# Mutating a nanobody against a repressor domain protein

The target was a repressor domain protein.

Target sequence: MTENNKTMVTVFESKDFGKVRTVDIDNKIYFCGSDVAKALGYSRPADAITSHCKGVCVLPTPSAGGVQKTKFISEGDVYRLIAHSKLPSAERFESWIFDEVLPTIHKTGSYIAAGSEKTMN

Starting nanobody, numbered sequentially along the chain: EVQLVESGGGLVQPGGSLRLSCTASGMDFSNNAMGWYRQAPGNQRELAATISSGGSTNYADSVKGRFTISRDKNTVYLQMNSLKPEDTAVYYCHLIEEPNRLQYYIYWGQGTQVTVSS

Computed backbone of the complex, before any changes:
């Protein structure tokens, strides 16, 4: 149990893939499902999430007309969407998420960096 | 710092009514969306009602027609009518900070208990 007085939404931006919203809830990283699905070229992001994702968390997020329910998906669900994507650049998206976004979010030094980086990024 | 202060919870019989209020302080938040989540024992938080700065509202299906959300600047109200035992929960006010490019917060109150029991 944790009394959370606030939840931080962090937005990562790529020239190739647009904006992807993330949140940290109970030390687990979640990604906005529609942002990921759009970046991976799914024509119907909500259907992709329903079809392929297992760990969905719903949060209120701002929209043009007010507040809407937004599905956030687990790290594993990002892999599931990548694996089913037909976008030729899906491998570049995978690299961006797992080589840049997740390392930026993960600040504890518990992981082994690929390529022998001295700083953990 | 932003603070959300909730009030109006309590014990009520089925069919009764309660009015919750929540005031955000620390700044003028008249341009920010506000709303109410609730959490019953053993369940995850679920969105009950939201209202935009312009007055547009959204409700969970389970409360439509029974709950009415309204606001006056930094204060949001939830009129709860025809209350059912299933409405028993801790009700959390929330406020969504206007996005500042790459990071923003969703703020939560400490919660107010609503108990519907005969």

All structures and binding outcomes described here were predicted by computer, not measured.

1. The first round introduced L102R/I106L into CDR3 of the starting nanobody, which served as the reference. Binder L102 and I106 had formed backbone hydrogen bonds with target V11 and T7, respectively, and I106 also touched target V9. Predicted binding was essentially unchanged, and the reference was kept. Both bonds survived, as might be expected of main-chain interactions, while L106 additionally reached target L59.

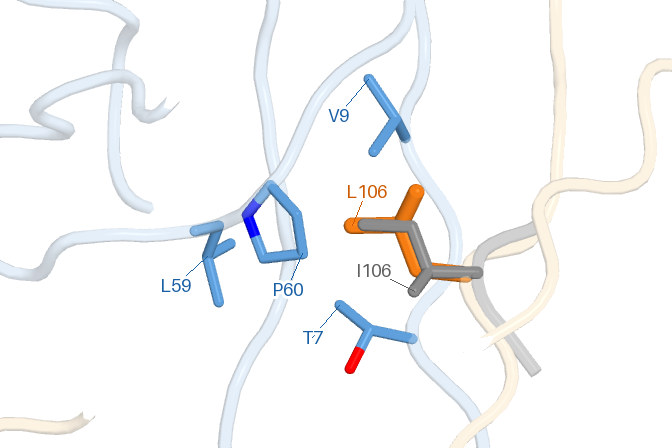
I106L is shown near target T7, V9, L59 and P60, with the old side chain in gray, the new one in orange and target residues in blue. Only one of the repeated predictions is pictured each time, with dashes for its possible hydrogen bonds; the discussion ignores those that don't recur across predictions.

2. H94F/Y105N replaced a CDR3 histidine that rested on target P60 and a tyrosine that lay against target K6 and M8. The calculation favored the pair, which became the reference. F94 stayed on the proline, whereas N105 only grazed target K6, T7 and M8. A nonpolar phenyl ring may have suited proline better than histidine did, although neither mutation was tested alone.

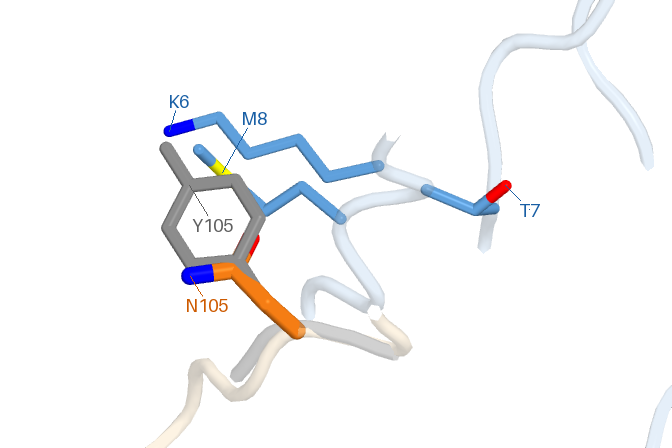
Y105N is shown beside target K6, T7 and M8.

3. In L102F/Y107W, the outgoing leucine had paired its backbone with target V11, and the CDR3 tyrosine had touched target K6. These mutations were predicted to boost binding and were carried into a new reference. F102 kept the backbone bond and met target E13, while W107 remained against target K6. Nearby, binder R101 gained a salt bridge to target E13, binder E98 reached target P62, and binder Q103 shifted from target T10 to M8. The benefit may therefore have come partly from a resettling of the loop.

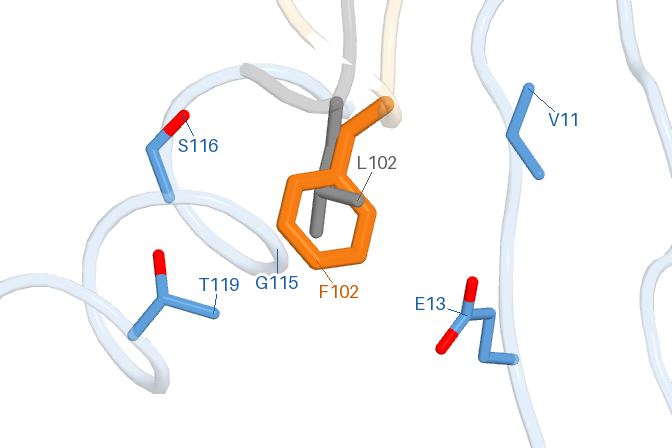
L102F is shown near target V11 and E13, with the old binder superimposed on the new pose.

4. Y104M/I106T altered two CDR3 residues whose backbones paired with a target strand. In the reference, Y104 contacted target V9, R21 and P62, and I106 contacted target T7, L59 and P60. The variant was disfavored by the calculation and set aside. M104 preserved the tyrosine's contacts, but T106 retained only its backbone bond. The likelier cause was thus the smaller, more polar threonine leaving a hydrophobic patch uncovered.

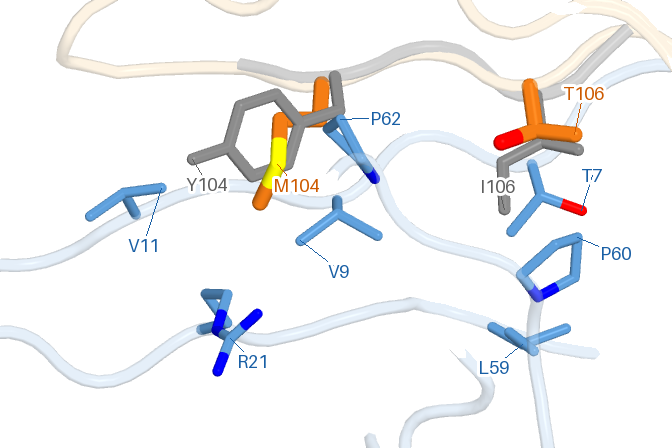
Y104M/I106T is shown with target T7, V9, R21, L59, P60 and P62.

5. Y104N/I106S changed the same two residues, which together spanned target T7, V9, R21, L59, P60 and P62. Predicted binding diminished sharply, and the reference stood. The nanobody could not be placed reliably, so no new contacts could be read. Two short polar side chains probably offered too little nonpolar surface for this largely hydrophobic site.

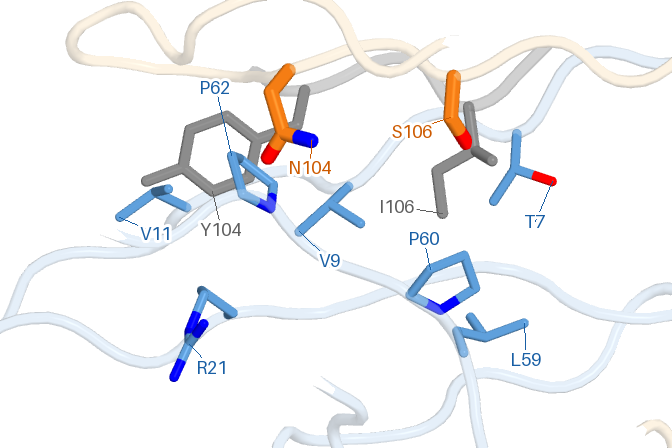
Y104N/I106S is shown among target T7, V9, R21, L59, P60 and P62.

6. The next pair was F94W/I106K. Binder F94 had rested on target P60 and V67, and I106 on target T7, L59 and P60. The calculation strongly disfavored the variant, which was dropped. Its position on the target was uncertain. Tryptophan may have crowded the proline, or lysine may have brought a charge into a nonpolar patch, and the two effects could not be separated.

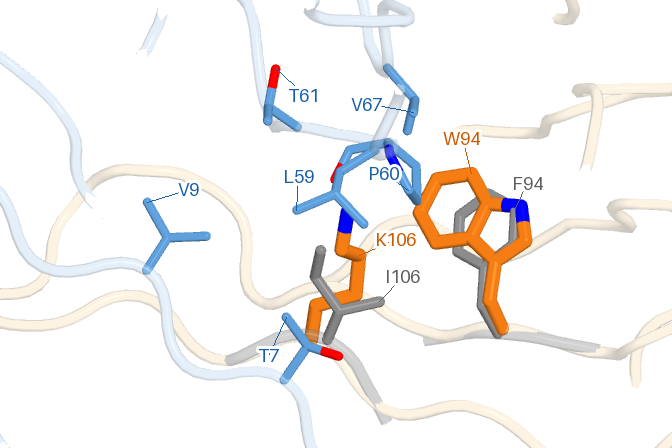
F94W/I106K is shown near target T7, L59, P60 and V67, with the variant superimposed on the earlier design's pose.

7. T50L/F102L changed a CDR2 threonine touching target V67 and restored leucine where phenylalanine had met target V11 and E13. A large loss of binding was predicted, so neither mutation was kept. L50 still touched its valine, and L102 held the backbone bond but lost target E13. Binder F94 also parted from target V67, and binder I96 from target T61. The bulkier residue at position 50 may have disturbed these neighbors, adding to any cost of removing the ring.

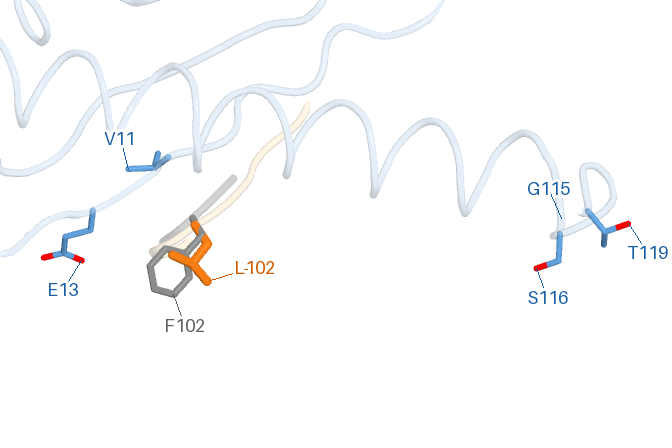
F102L is shown beside target V11 and E13.

8. F94V/F102M exchanged two phenylalanines, the first on target P60 and V67 and the second beside target V11 and E13. This combination was heavily disfavored by the calculation and discarded. V94 scarcely reached the proline. M102 kept the backbone bond and touched target V11 and F12, but binder R101 lost its salt bridge. A new hydrogen bond from binder N58 to the backbone of target V67 apparently could not offset the losses.

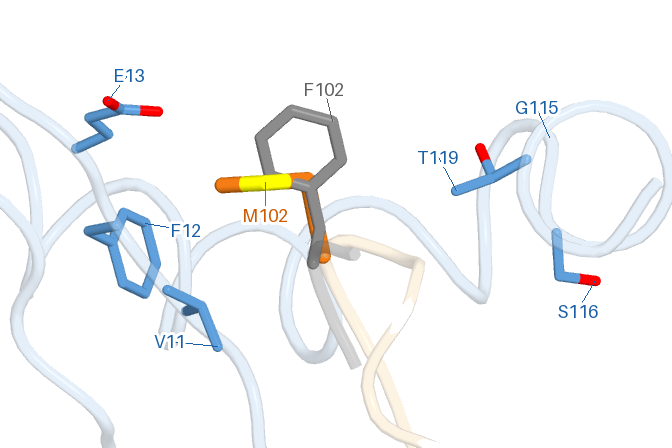
F102M is shown with target V11, F12 and E13.

9. F94Y/F102G again replaced the rings that lay on target P60 and V67 and on target E13. The mutations were predicted to diminish binding greatly, leaving the reference in place. Y94 held the proline but not the valine, G102 only brushed target V11, and the salt bridge from binder R101 disappeared. Flexible glycine may have loosened the strand pairing, and the tyrosine hydroxyl may have been ill suited to its nonpolar surroundings.

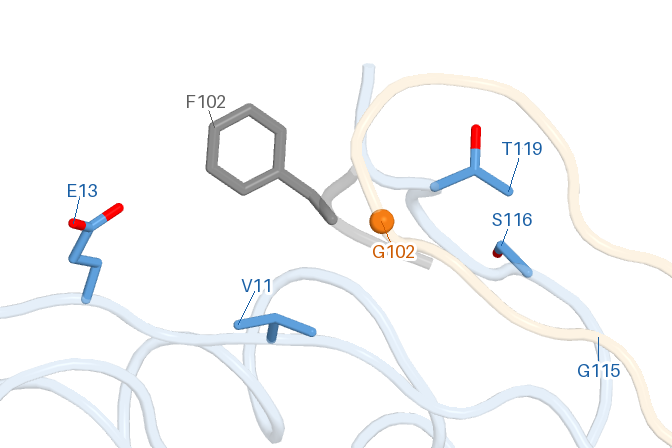
F102G is shown next to target V11 and E13.

10. I96E/W107Q acted on a CDR3 isoleucine nestled among target P60, T61, P62 and V67, and on the tryptophan against target K6. The calculation disfavored the pair by a wide margin, and it was not retained. No dependable model of the complex emerged. The cost of burying a carboxylate in a mostly nonpolar site was a plausible cause, though removing tryptophan could have contributed.

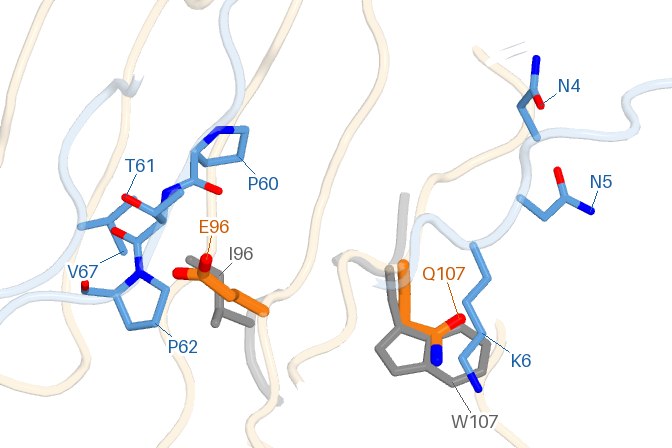
I96E/W107Q is shown with target K6, P60, T61, P62 and V67.

11. T50D/I96M changed two residues that shared target V67, with I96 also covering target P60, T61 and P62. Predicted binding diminished, and the reference remained. D50 still touched the valine, whereas M96 lost it while keeping the other contacts. Binder I106 also slipped off target L59. Unbranched methionine may have filled the site less well, and aspartate was probably a poor neighbor for valine.

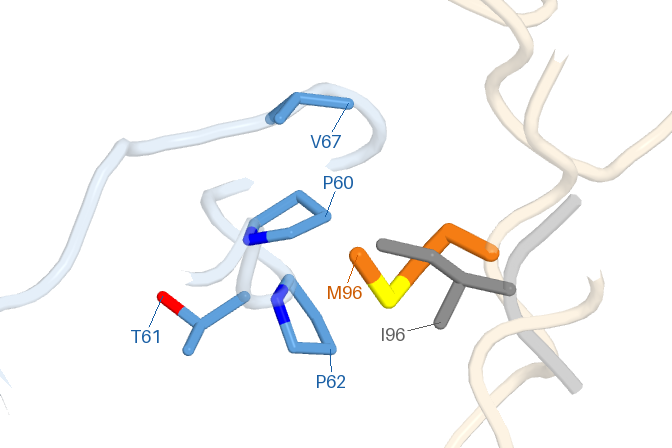
I96M is shown among target P60, T61, P62 and V67.

12. With F102N/N105E, the residues replaced were the phenylalanine at target V11 and E13 and the asparagine that, in this reference, touched target K6. The calculation disfavored the change, which was not adopted. E105 formed a salt bridge with that lysine and contacted target M8, while N102 kept only its backbone bond. The new charge pair may have been worth less than the lost aromatic contact, since water competes effectively for surface charges.

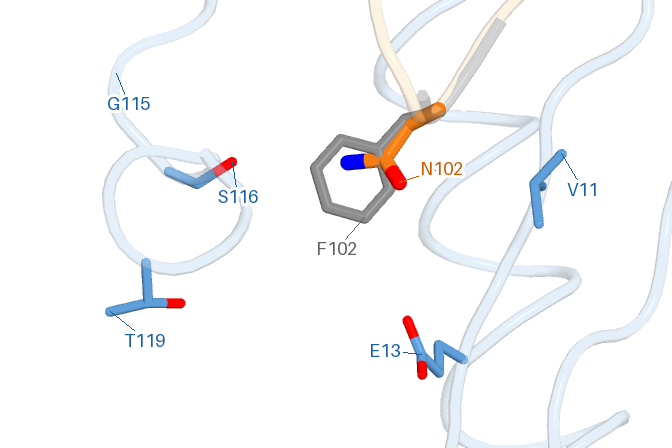
F102N is shown near target V11 and E13.

13. Y104E/W107R put charges where tyrosine had touched target V9, R21 and P62 and tryptophan had touched target K6. The calculation showed no clear preference, so the reference was retained. E104 kept the backbone bond and contacted target V11 and P62, while R107 lay against target K6 despite their like charges. The contacts did not explain this tolerance, but neither position appeared to require a ring.

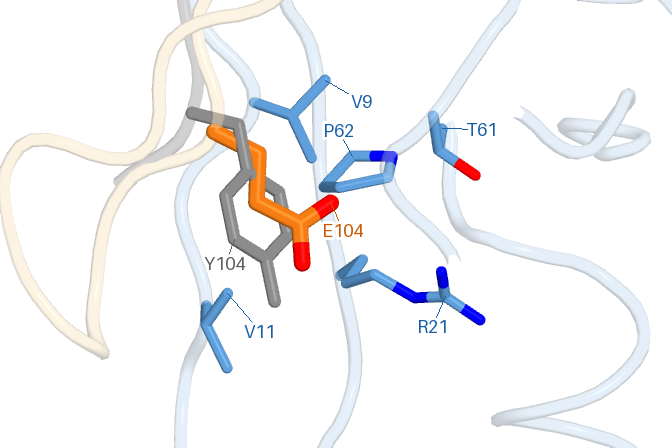
Y104E is shown with target V9, V11, R21 and P62.

14. E98I/Q103I substituted isoleucine for two polar CDR3 residues that touched target P62 and M8, respectively. Little effect on binding was predicted, and the pair was not carried forward. Each isoleucine met the same partner as its predecessor, suggesting that extra hydrophobicity offered little at these positions.

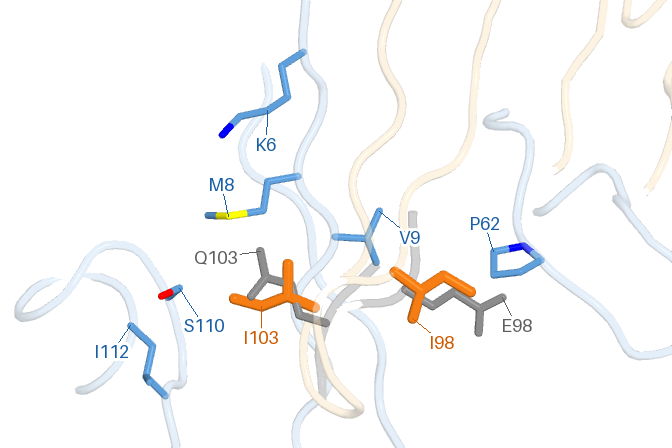
E98I/Q103I is shown near target K6, M8, V9 and P62.

15. Q103R/Y104F replaced the glutamine on target M8 and removed the hydroxyl from the tyrosine on target V9, R21 and P62. The variant was neither favored nor disfavored by the calculation, and the reference held. R103 stayed on the methionine, while F104 traded target R21 for T61 and kept its backbone bond. The hydroxyl and the contact with target R21 therefore seemed dispensable.

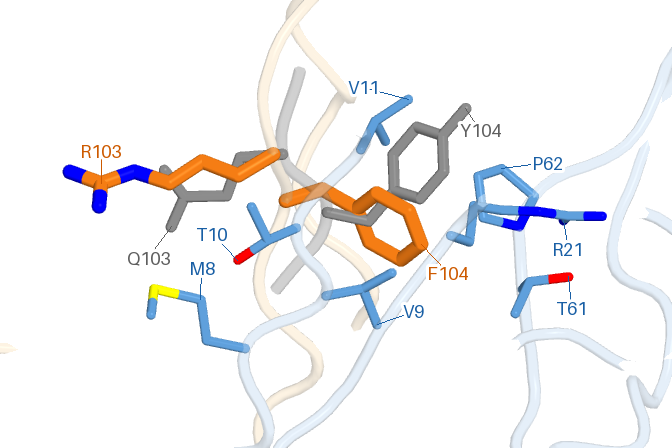
Q103R/Y104F is shown with target M8, V9, R21, T61 and P62.

16. F94N/I96N placed asparagine at two positions that jointly covered target P60, T61, P62 and V67. Predicted binding fell steeply, and the variant was rejected. The calculation found no trustworthy arrangement of the two proteins. Small amides, which are costly to strip of water, probably could not replace the hydrophobic cover over the prolines and valine.

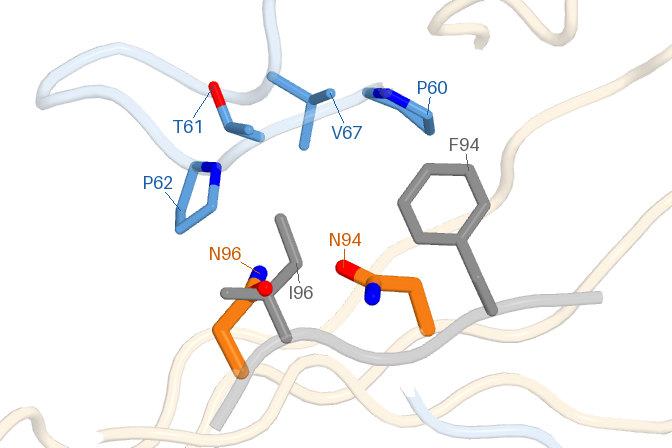
F94N/I96N is shown beside target P60, T61, P62 and V67.

17. N32Y/N105Y changed a CDR1 asparagine with no consistent target contact and restored tyrosine where asparagine had touched target K6. The pair was strongly disfavored by the calculation and left behind. Y32 found no lasting partner, Y105 contacted target K6 and M8, and binder I106 gained target V9 while binder I96 lost target V67. These modest shifts did not account for so large an effect.

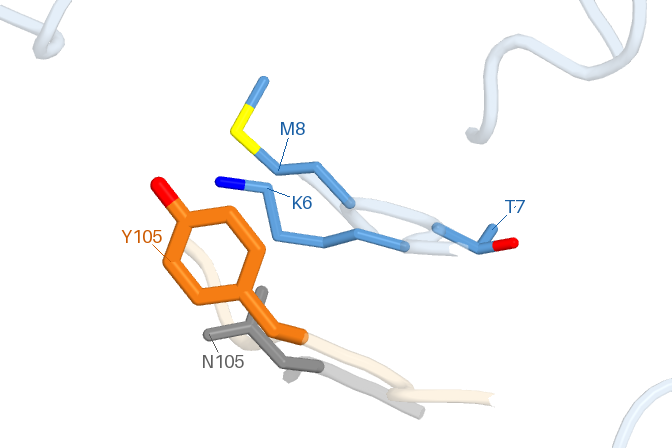
N105Y is shown alongside target K6, T7 and M8.

18. A33P/Y104I replaced a CDR1 alanine that only skimmed target V67 and the tyrosine on target V9, R21 and P62. The mutations were predicted to boost binding, and the variant became the reference. P33 settled against target V67, while I104 kept the backbone bond and the contacts with target V9 and P62. Proline may have extended the hydrophobic contact, and β-branched isoleucine may have suited the strand conformation, but their contributions were not isolated.

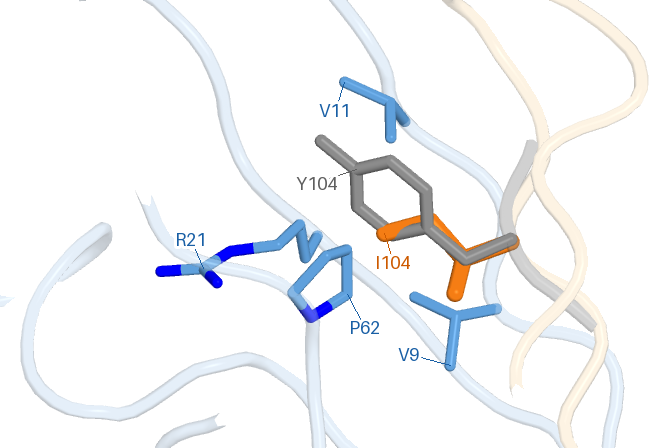
Y104I is shown with target V9, V11, R21 and P62.

The best design overall was that of round 18. It carried A33P/H94F/L102F/Y104I/Y105N/Y107W and was strongly favored over the starting nanobody by the calculation, with a confidently predicted interface.

Final sequence: EVQLVESGGGLVQPGGSLRLSCTASGMDFSNNPMGWYRQAPGNQRELAATISSGGSTNYADSVKGRFTISRDKNTVYLQMNSLKPEDTAVYYCFLIEEPNRFQINIWWGQGTQVTVSS

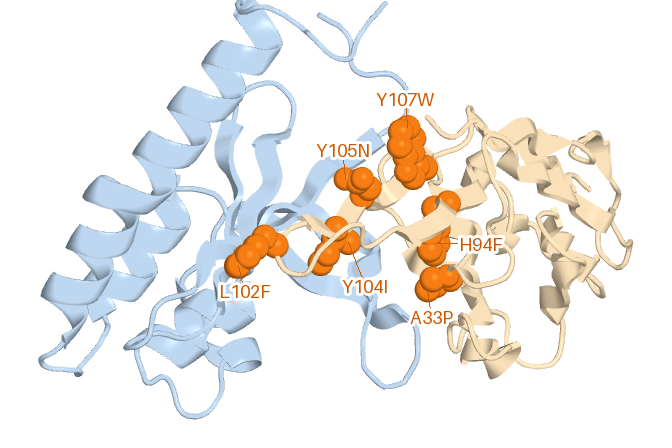
The whole final complex is shown with the target in pale blue, the binder in pale orange and the side chains that differ from the start as orange spheres.

Taken together, the predictions favored a binder that paired with the target's N-terminal strand and covered the neighboring hydrophobic surface. Binder positions 102, 104, 106 and 108 made backbone hydrogen bonds with target V11, V9, T7 and N5. The surface formed by target L59, P60, P62 and V67 was best served by phenylalanine at binder position 94, isoleucine at 96 and isoleucine or leucine at 106, flanked by binder P33, T50 and the framework residues Y37 and W108. At target E13, the preferred arrangement combined the ring of binder F102 with a salt bridge from binder R101.

Binder positions 98, 103, 104 and 107 tolerated more varied chemistry, and asparagine was present at 105 in every favored variant. The predictions argued against small polar or charged residues at 94, 96 and 106, larger rings or valine at 94, methionine at 96, leucine or aspartate at 50, and loss of the ring at 102. Because every round paired two mutations, these preferences for individual positions remained inferences.